# Sequence changes in a minibinder for DNA recombination-mediator protein A

The target was DNA recombination-mediator protein A from Alphaproteobacteria, or possibly one domain of it. The site considered here lies where helices, strands and their connecting loops meet, and the binder was a helical miniprotein of 66 residues.

Target sequence: MPSESLAAHNAPSVLANAPIAFFCSRSCPGDIILKAQDWANARGPESALVIGGFHTPVERDVLRILLRAGAPFIVVLARAEQGWRAPKPLGPAIKAAVASGTAQIVSPFPATQRRTTGATAETRNRHILTLCNTVLIAHASPGGKTEALAGEAIAGGLRVETFESPSNANLMALGATTGSMQ

Starting binder: MSESEKIIKEIEEEIKKFPDPLNKEYKKMWELFKKEYEKNPRLLKMFLRNLKERRRRLKERRKKKE

Computed backbone of the complex, before any changes:
């Protein structure tokens, strides 16, 4: 029997556990790195679906932890899925998670978009925002693209949460809150 | 009209209800991703639900400011 696929019914219920988009800027203070790792380590197979590009260092740490925990996630690519290769140490684990239905890899880009650019990464992030109403931003460098994304999300009516830290004062000023996330 | 076509129409009408410039931003995003969503009615339903929830939250914030 063909698998029903990754299908249609093996992802966690989005209605029961609203999916969470996860972002973190490339630069991230150490206290926040630890909080992001703690957050990811608390997740498991019953936790809400985590959606992200998983491109920046903290985002990659979170992905690795989700894989180990069997927690559900979707990676959204900033290029075509055709020819994309997972980061080398994670490739086999990601393939297994996709085969079991715990994870998905998706792309909103046509097959001709063979590379990631700054513009496609921004489009990818906005696509992620269409898939969720709750966003966890671990850290956003002041004045950077992740901060701008937070402002866009808040202005668009999404719930934006972050970790409590003096380094996240900019996110709090935009309207982010702190709280428990599942 | 198919179920997917009905949901697509509702999405497009819901986007129009957002204030400027959000209505234009969401139309742009919708047009970029429409083909992927048309293949999967559950994604269509999820996007429509998200739009309605966002409008509700924006209304709530406006009331709190008043």
């Amino acid at each position: 029997m063909p698998s029903e696929s990754l299908a249609a019914h093996n992802a966690p219920s989005v209605l029961a556990n609203a999916p969470i988009a996860f972002f973190c800027s490339r630069s991230c203070p150490g206290d926040i790195i630890l909080k992001a790792q703690d957050w990811a380590n608390a997740r498991g197979p019953e936790s809400a679906l985590v959606i992200g590009g998983f491109h920046t260092p903290v985002e990659r740490d979170v992905l690795r932890i989700l894989l180990r925990a069997g927690a559900p996630f979707i990676v959204v690519l900033a290029r075509a899925e055709q020819g994309w290769r997972a980061p080398k140490p994670l490739g086999p684990a990601i393939k297994a998670a996709v085969a079991s239905g715990t994870a998905q890899i998706v792309s909103p880009f046509p097959a001709t978009q063979r590379r990631t650019t700054g513009a496609t990464a921004e489009t990818r992030n906005r696509h992620i925002l269409t898939l969720c109403n709750t966003v966890l931003i671990a850290h956003a460098s002041p004045g950077g693209k992740t901060e701008a994304l937070a402002g866009e999300a808040i202005a668009g009516g999404l719930r934006v949460e972050t970790f409590e830290s003096p380094s996240n004062a900019n996110l709090m000023a935009l309207g982010a809150t702190t709280g428990s996330m599942q | 009209m198919s179920e997917s076509e009905k949901i697509i129409k509702e999405i497009e009408e819901e986007i129009k209800k957002f204030p400027d410039p959000l209505n234009k931003e969401y139309k742009k995003m919708w047009e970029l991703f429409k083909k992927e969503y048309e293949k999967n009615p559950r994604l269509l339903k999820m996007f429509l639900r998200n739009l309605k929830e966002r409008r509700r939250r924006l209304k709530e914030r406006r009331k709190k400011k008043e």

All structures were computed, and each change's effect was inferred from the predicted interface rather than measured.

## Round 1: L22M, Y26F and L32F

The first round made L22M, Y26F and L32F in the binder's second helix. The starting design could not be placed reliably on the target, so the original residues had no assignable partners. With these changes introduced, predicted affinity held about steady. The placement stayed uncertain, and the starting sequence was retained.

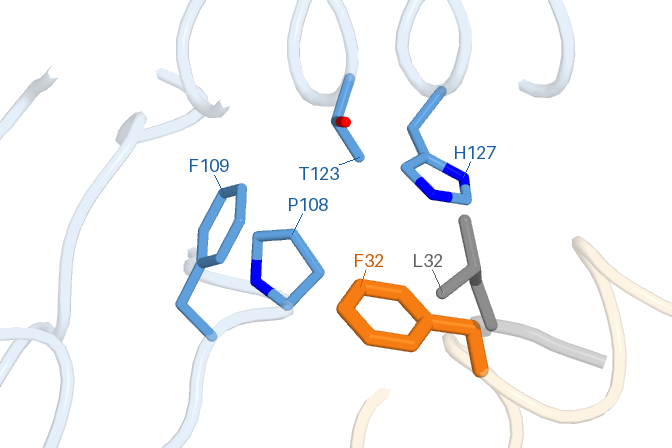
L32F is shown with the old side chain in gray, the new one in orange, and target Pro108, Phe109, Thr123 and His127 in blue. Each close-up shows one of several predicted models, with close polar atoms joined by dashes; the description keeps to bonds found in a majority of the models.

## Round 2: L32Y

L32Y alone replaced binder Leu32, again with no trustworthy contacts to go on. Per the model, it probably left recognition of the target much as it was. Neither aromatic ring tried here had produced a settled binding mode, and the change was dropped.

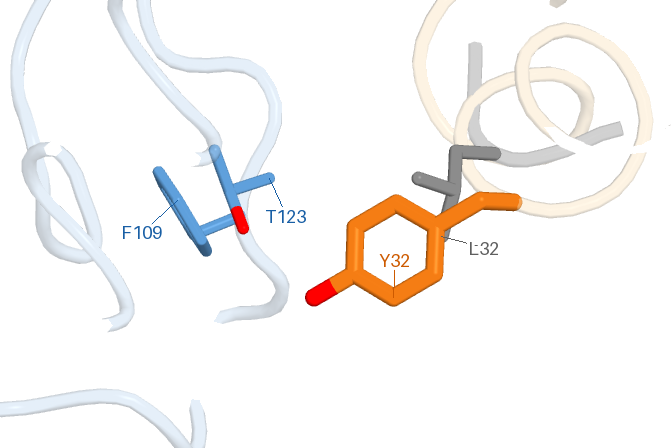
L32Y appears with target Phe109 and Thr123.

## Round 3: S4A and R57Y

S4A altered the first helix and R57Y the third, where neither old residue had defined partners. The prediction: likely a better binder than the start.

Binder Tyr57 now lay against target Gly157 and Arg159, while Ala4 made no consistent contact. Glycine leaves backbone accessible to a flat ring, and alanine favors helices, so either change could have helped. Both were carried forward.

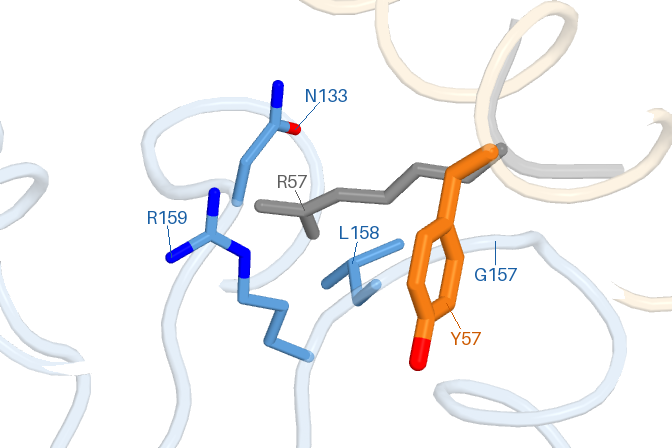
R57Y is drawn with target Asn133, Gly157, Leu158 and Arg159.

## Round 4: R42L

R42L replaced an arginine early in the third helix that had no stable partner on the target. Against the best design so far, the variant won on predicted affinity and was kept.

Binder Leu42 packed against target Leu15. Binder Asn40 gained a hydrogen bond to target Gln104, and binder Met46 and Asn50 met target Leu49 and Thr130, respectively, although some contacts farther along the helix disappeared. Exchanging a charge for a hydrocarbon probably let this end settle onto a nonpolar surface.

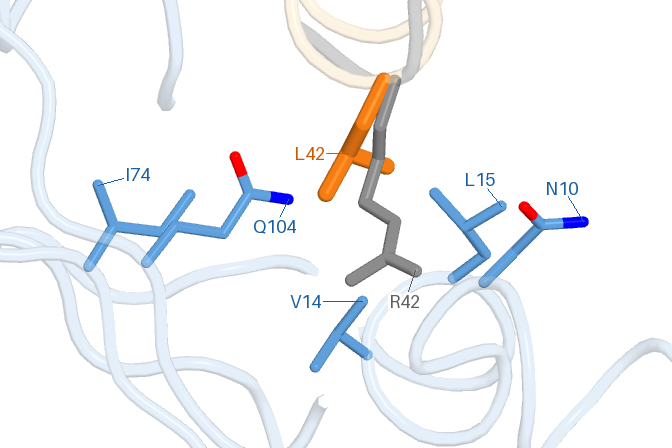
R42L is shown with target Val14, Leu15, Ile74 and Gln104, the old binder superimposed on the new pose.

## Round 5: E36I

E36I replaced a second-helix glutamate that rested on target Pro108. With isoleucine introduced, modelled affinity fell, and the change was set aside.

Binder Ile36 still touched the proline, but the binder lost its Asn40 hydrogen bond and the packing of Leu43 and Met46 on target Val106 and Pro19, respectively. Those losses may have outweighed the contacts gained elsewhere.

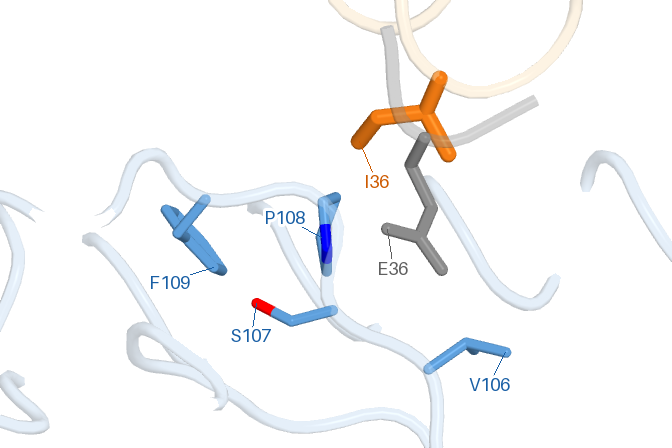
E36I appears with target Val106, Ser107, Pro108 and Phe109.

## Round 6: E36S and R54W

E36S shortened the same glutamate. R54W replaced a third-helix arginine that hydrogen-bonded to the target's Leu129 backbone and Asn133 and leaned on its Leu158. Per the model, the pair probably impaired recognition severely, and it was discarded.

No reliable placement remained. Tryptophan cannot reproduce arginine's flexible reach and multiple hydrogen-bond donors, a plausible cause, though the serine may have contributed.

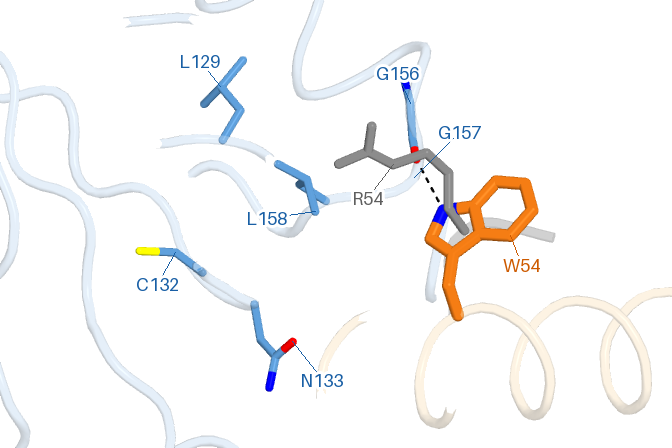
R54W is drawn with target Leu129, Cys132, Asn133 and Leu158.

## Round 7: R49S, Y57R and K65E

R49S, Y57R and K65E all lay in the third helix. Binder Arg49 had hydrogen-bonded to the backbone of target Leu15, binder Tyr57 had covered target Gly157, and binder Lys65 had no regular partner. The computed verdict: likely a poorer binder than the best design so far, which stood.

The new Ser49 and Glu65 made no lasting contacts, while Arg57 hydrogen-bonded to the target's Gly157 backbone. That bond perhaps failed to repay the loss of the ring and of Arg49's interaction.

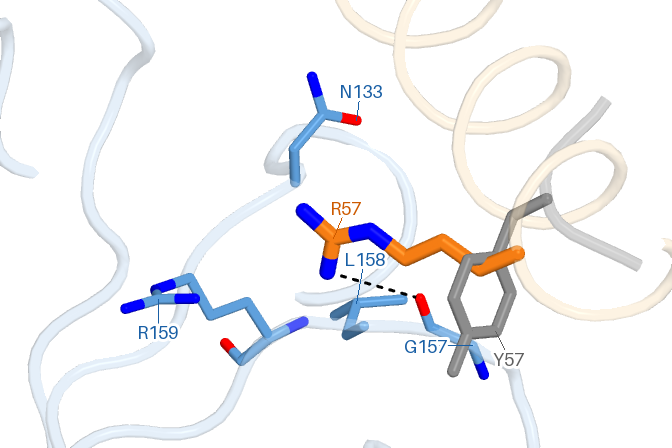
Y57R is shown with target Asn133, Gly157, Leu158 and Arg159.

## Round 8: L43F and R49L

L43F enlarged a leucine seated on target Val106 and Leu131, and R49L removed the arginine bonded to target Leu15. Against the best design so far, this variant lost on predicted affinity and was dropped.

Binder Phe43 kept only target Leu131, and the binder's new Leu49 merely grazed target Asn133. The binder shifted, losing its Tyr37 hydrogen bond and part of its Met46 packing. The ring may have been too bulky, but it was not tested alone.

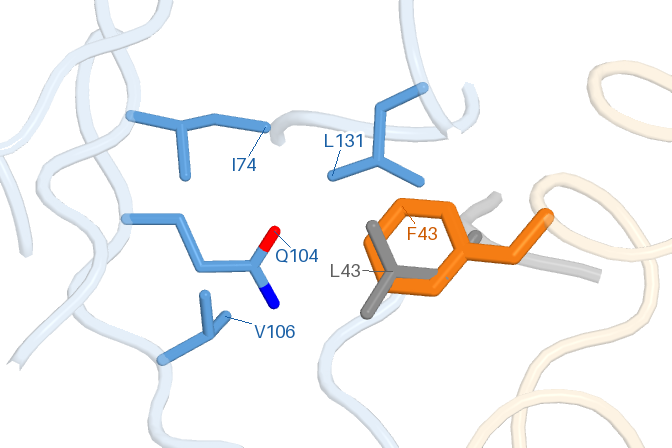
L43F appears with target Ile74, Gln104, Val106 and Leu131.

## Round 9: E36I, R49S and E53S

This round combined E36I, R49S and E53S. The old residues had, respectively, touched target Pro108, bonded to the target's Leu15 backbone and hydrogen-bonded to target Asn133. With all three introduced, predicted affinity rose sharply, making this the best design so far.

Binder Ile36 stayed on the proline. Binder Ser49 now hydrogen-bonded to target Asn133 through both backbone and side chain, while Ser53 only brushed it. Since E36I and R49S had each appeared in losing variants, context evidently mattered. Shortening binder Glu53 may have freed the asparagine to pair with Ser49.

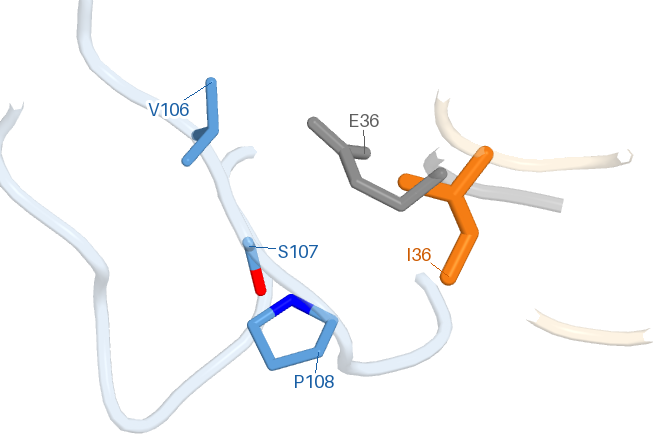
E36I is drawn with target Val106, Ser107 and Pro108.

## Round 10: Y37H

Y37H replaced a second-helix tyrosine that lay against target Val106 and His127 and hydrogen-bonded to the latter. Per the model, it probably weakened recognition, so tyrosine stayed.

Binder His37 preserved a hydrogen bond to target His127 but lost the packing on both residues. This suggested that the larger ring's coverage mattered beyond its polar interaction.

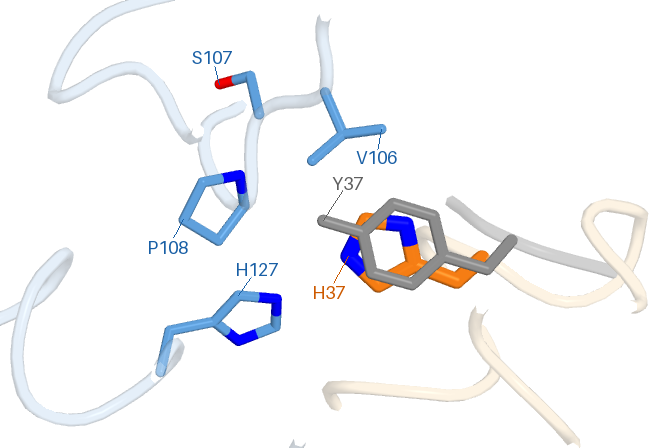
Y37H is shown with target Val106, Ser107, Pro108 and His127.

## Round 11: Y37I, L43F and N50D

Y37I removed that tyrosine, L43F replaced the leucine on target Val106, and N50D altered an asparagine that touched target Thr130 and hydrogen-bonded to target Asn133 and the backbone of Leu129 and Cys132. The prediction: likely a far poorer binder than the best design so far.

The rejected variant had no dependable position on the target. Aspartate cannot donate hydrogen bonds to backbone carbonyls as asparagine does, although either accompanying change could also have been damaging.

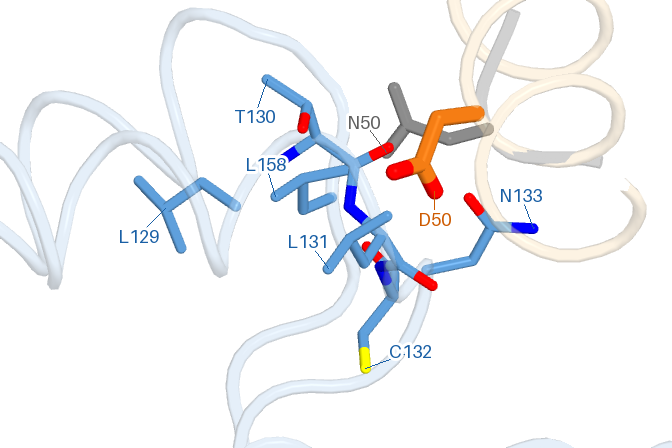
N50D is overlaid on the earlier pose with target Leu129, Thr130, Cys132 and Asn133.

## Round 12: Y37T, L42W and M46W

Y37T shortened the same tyrosine, alongside L42W and M46W. Binder Leu42 by now only skimmed target Leu49, Ile74 and Gln104, whereas binder Met46 nestled among target Pro19, Leu49, Ile74 and Leu131. Against the best design so far, the variant lost heavily on modelled affinity and was discarded.

It could not be placed with confidence. The tryptophans may have overcrowded the patch just as the tyrosine's support was removed.

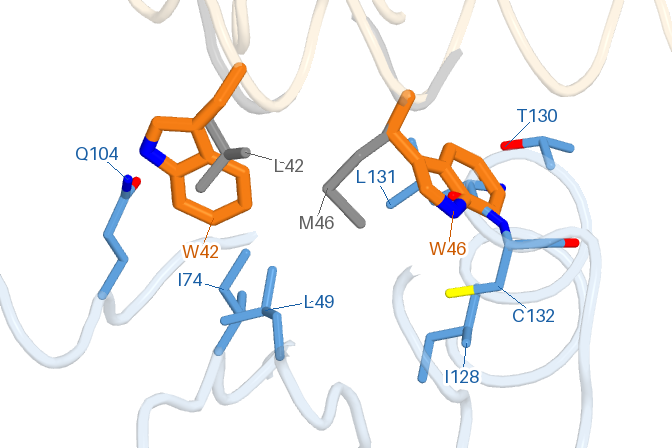
M46W and L42W are overlaid on the earlier pose with target Leu49, Ile74, Gln104 and Leu131.

## Round 13: F33N, S49K and R61E

F33N replaced a second-helix ring resting on target His127 and Leu131, S49K the serine bonded to target Asn133, and R61E an arginine just reaching target Ala155. With these introduced, expected affinity fell steeply, and none was kept.

The binding mode became uncertain, leaving no contacts to explain the result. Lost aromatic packing and lost serine hydrogen bonds were both reasonable suspects.

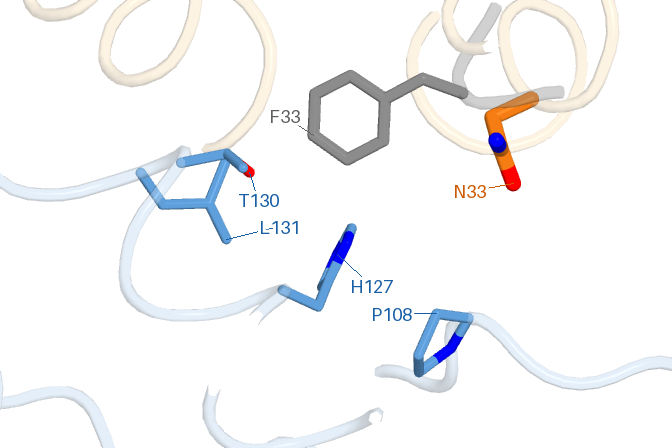
F33N is overlaid on the earlier pose with target Pro108, His127, Thr130 and Leu131.

## Round 14: Y37Q

Y37Q alone replaced the tyrosine spanning target Val106 and His127. Per the model, it probably impaired recognition greatly, and it was rejected.

Binder Gln37 hydrogen-bonded to the target's Ser107 backbone instead, keeping none of the tyrosine's contacts. The third helix's contacts also rearranged, with binder Ser49 losing a bond to target Asn133. As with histidine, a hydrogen bond apparently could not substitute for tyrosine's packing.

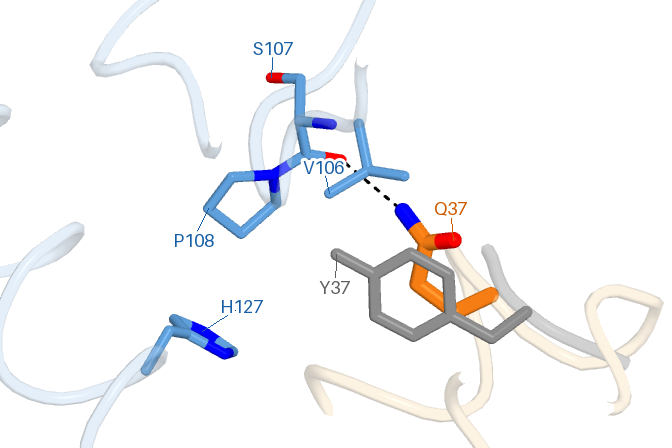
Y37Q appears with target Val106, Ser107, Pro108 and His127.

## Round 15: M46L, N50M and S53H

M46L changed the methionine in the target's hydrophobic patch, N50M the asparagine bonded to the target's backbone, and S53H the serine beside target Asn133. The computed verdict: likely a much poorer binder than the best design so far.

Binder Leu46 retained target Pro19 and Leu131 but missed Leu49 and Ile74. Binder Met50 touched target Thr130 without hydrogen bonding, and binder His53 leaned on target Asn133. Shorter reach at position 46 and the missing amide at 50 could each have contributed.

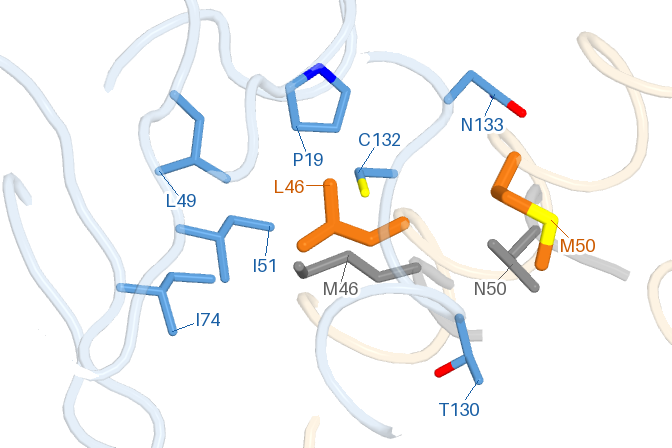
M46L and N50M are drawn with target Pro19, Leu49, Ile74, Thr130 and Asn133.

## The design and its interface

The best design overall came from round 9. It carried S4A, E36I, R42L, R49S, E53S and R57Y, had a confidently modelled interface, and was predicted to bind far better than the start.

Final binder: MSEAEKIIKEIEEEIKKFPDPLNKEYKKMWELFKKIYEKNPLLLKMFLSNLKSRRRYLKERRKKKE

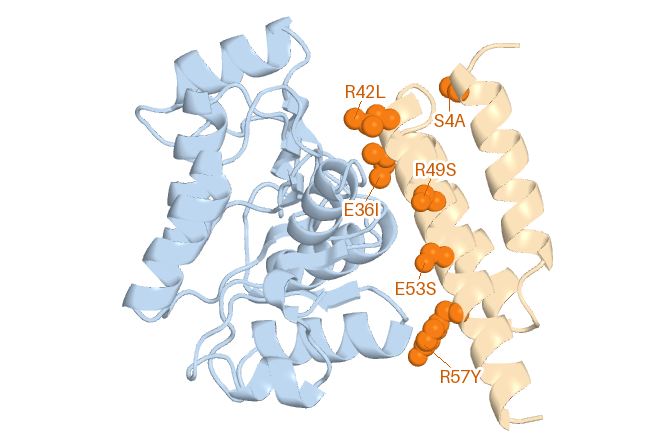
The final complex is shown with the target in pale blue, the binder in pale orange, and side chains differing from the start as orange spheres.

The predictions favored a hydrophobic center, with binder Phe33, Leu43, Met46 and Phe47 covering the surface around target Leu131 and Val106. Single changes gave the firmest lessons: leucine was preferred to arginine at binder position 42, and position 37 favored tyrosine, which both packed and hydrogen-bonded, over histidine or glutamine.

Beside that center, the favored design offered hydrogen bonds from Ser49, Asn50 and Arg54 to target Asn133 and nearby backbone, and laid Tyr57 over target Gly156 and Gly157. These preferences came from combined changes and were less certain, and binder Ile36 was favored only together with serines at 49 and 53. With the same caution, the predictions argued against bulkier rings at binder positions 42, 43, 46 and 54, a small polar residue at 33, and side chains unable to donate hydrogen bonds at 50.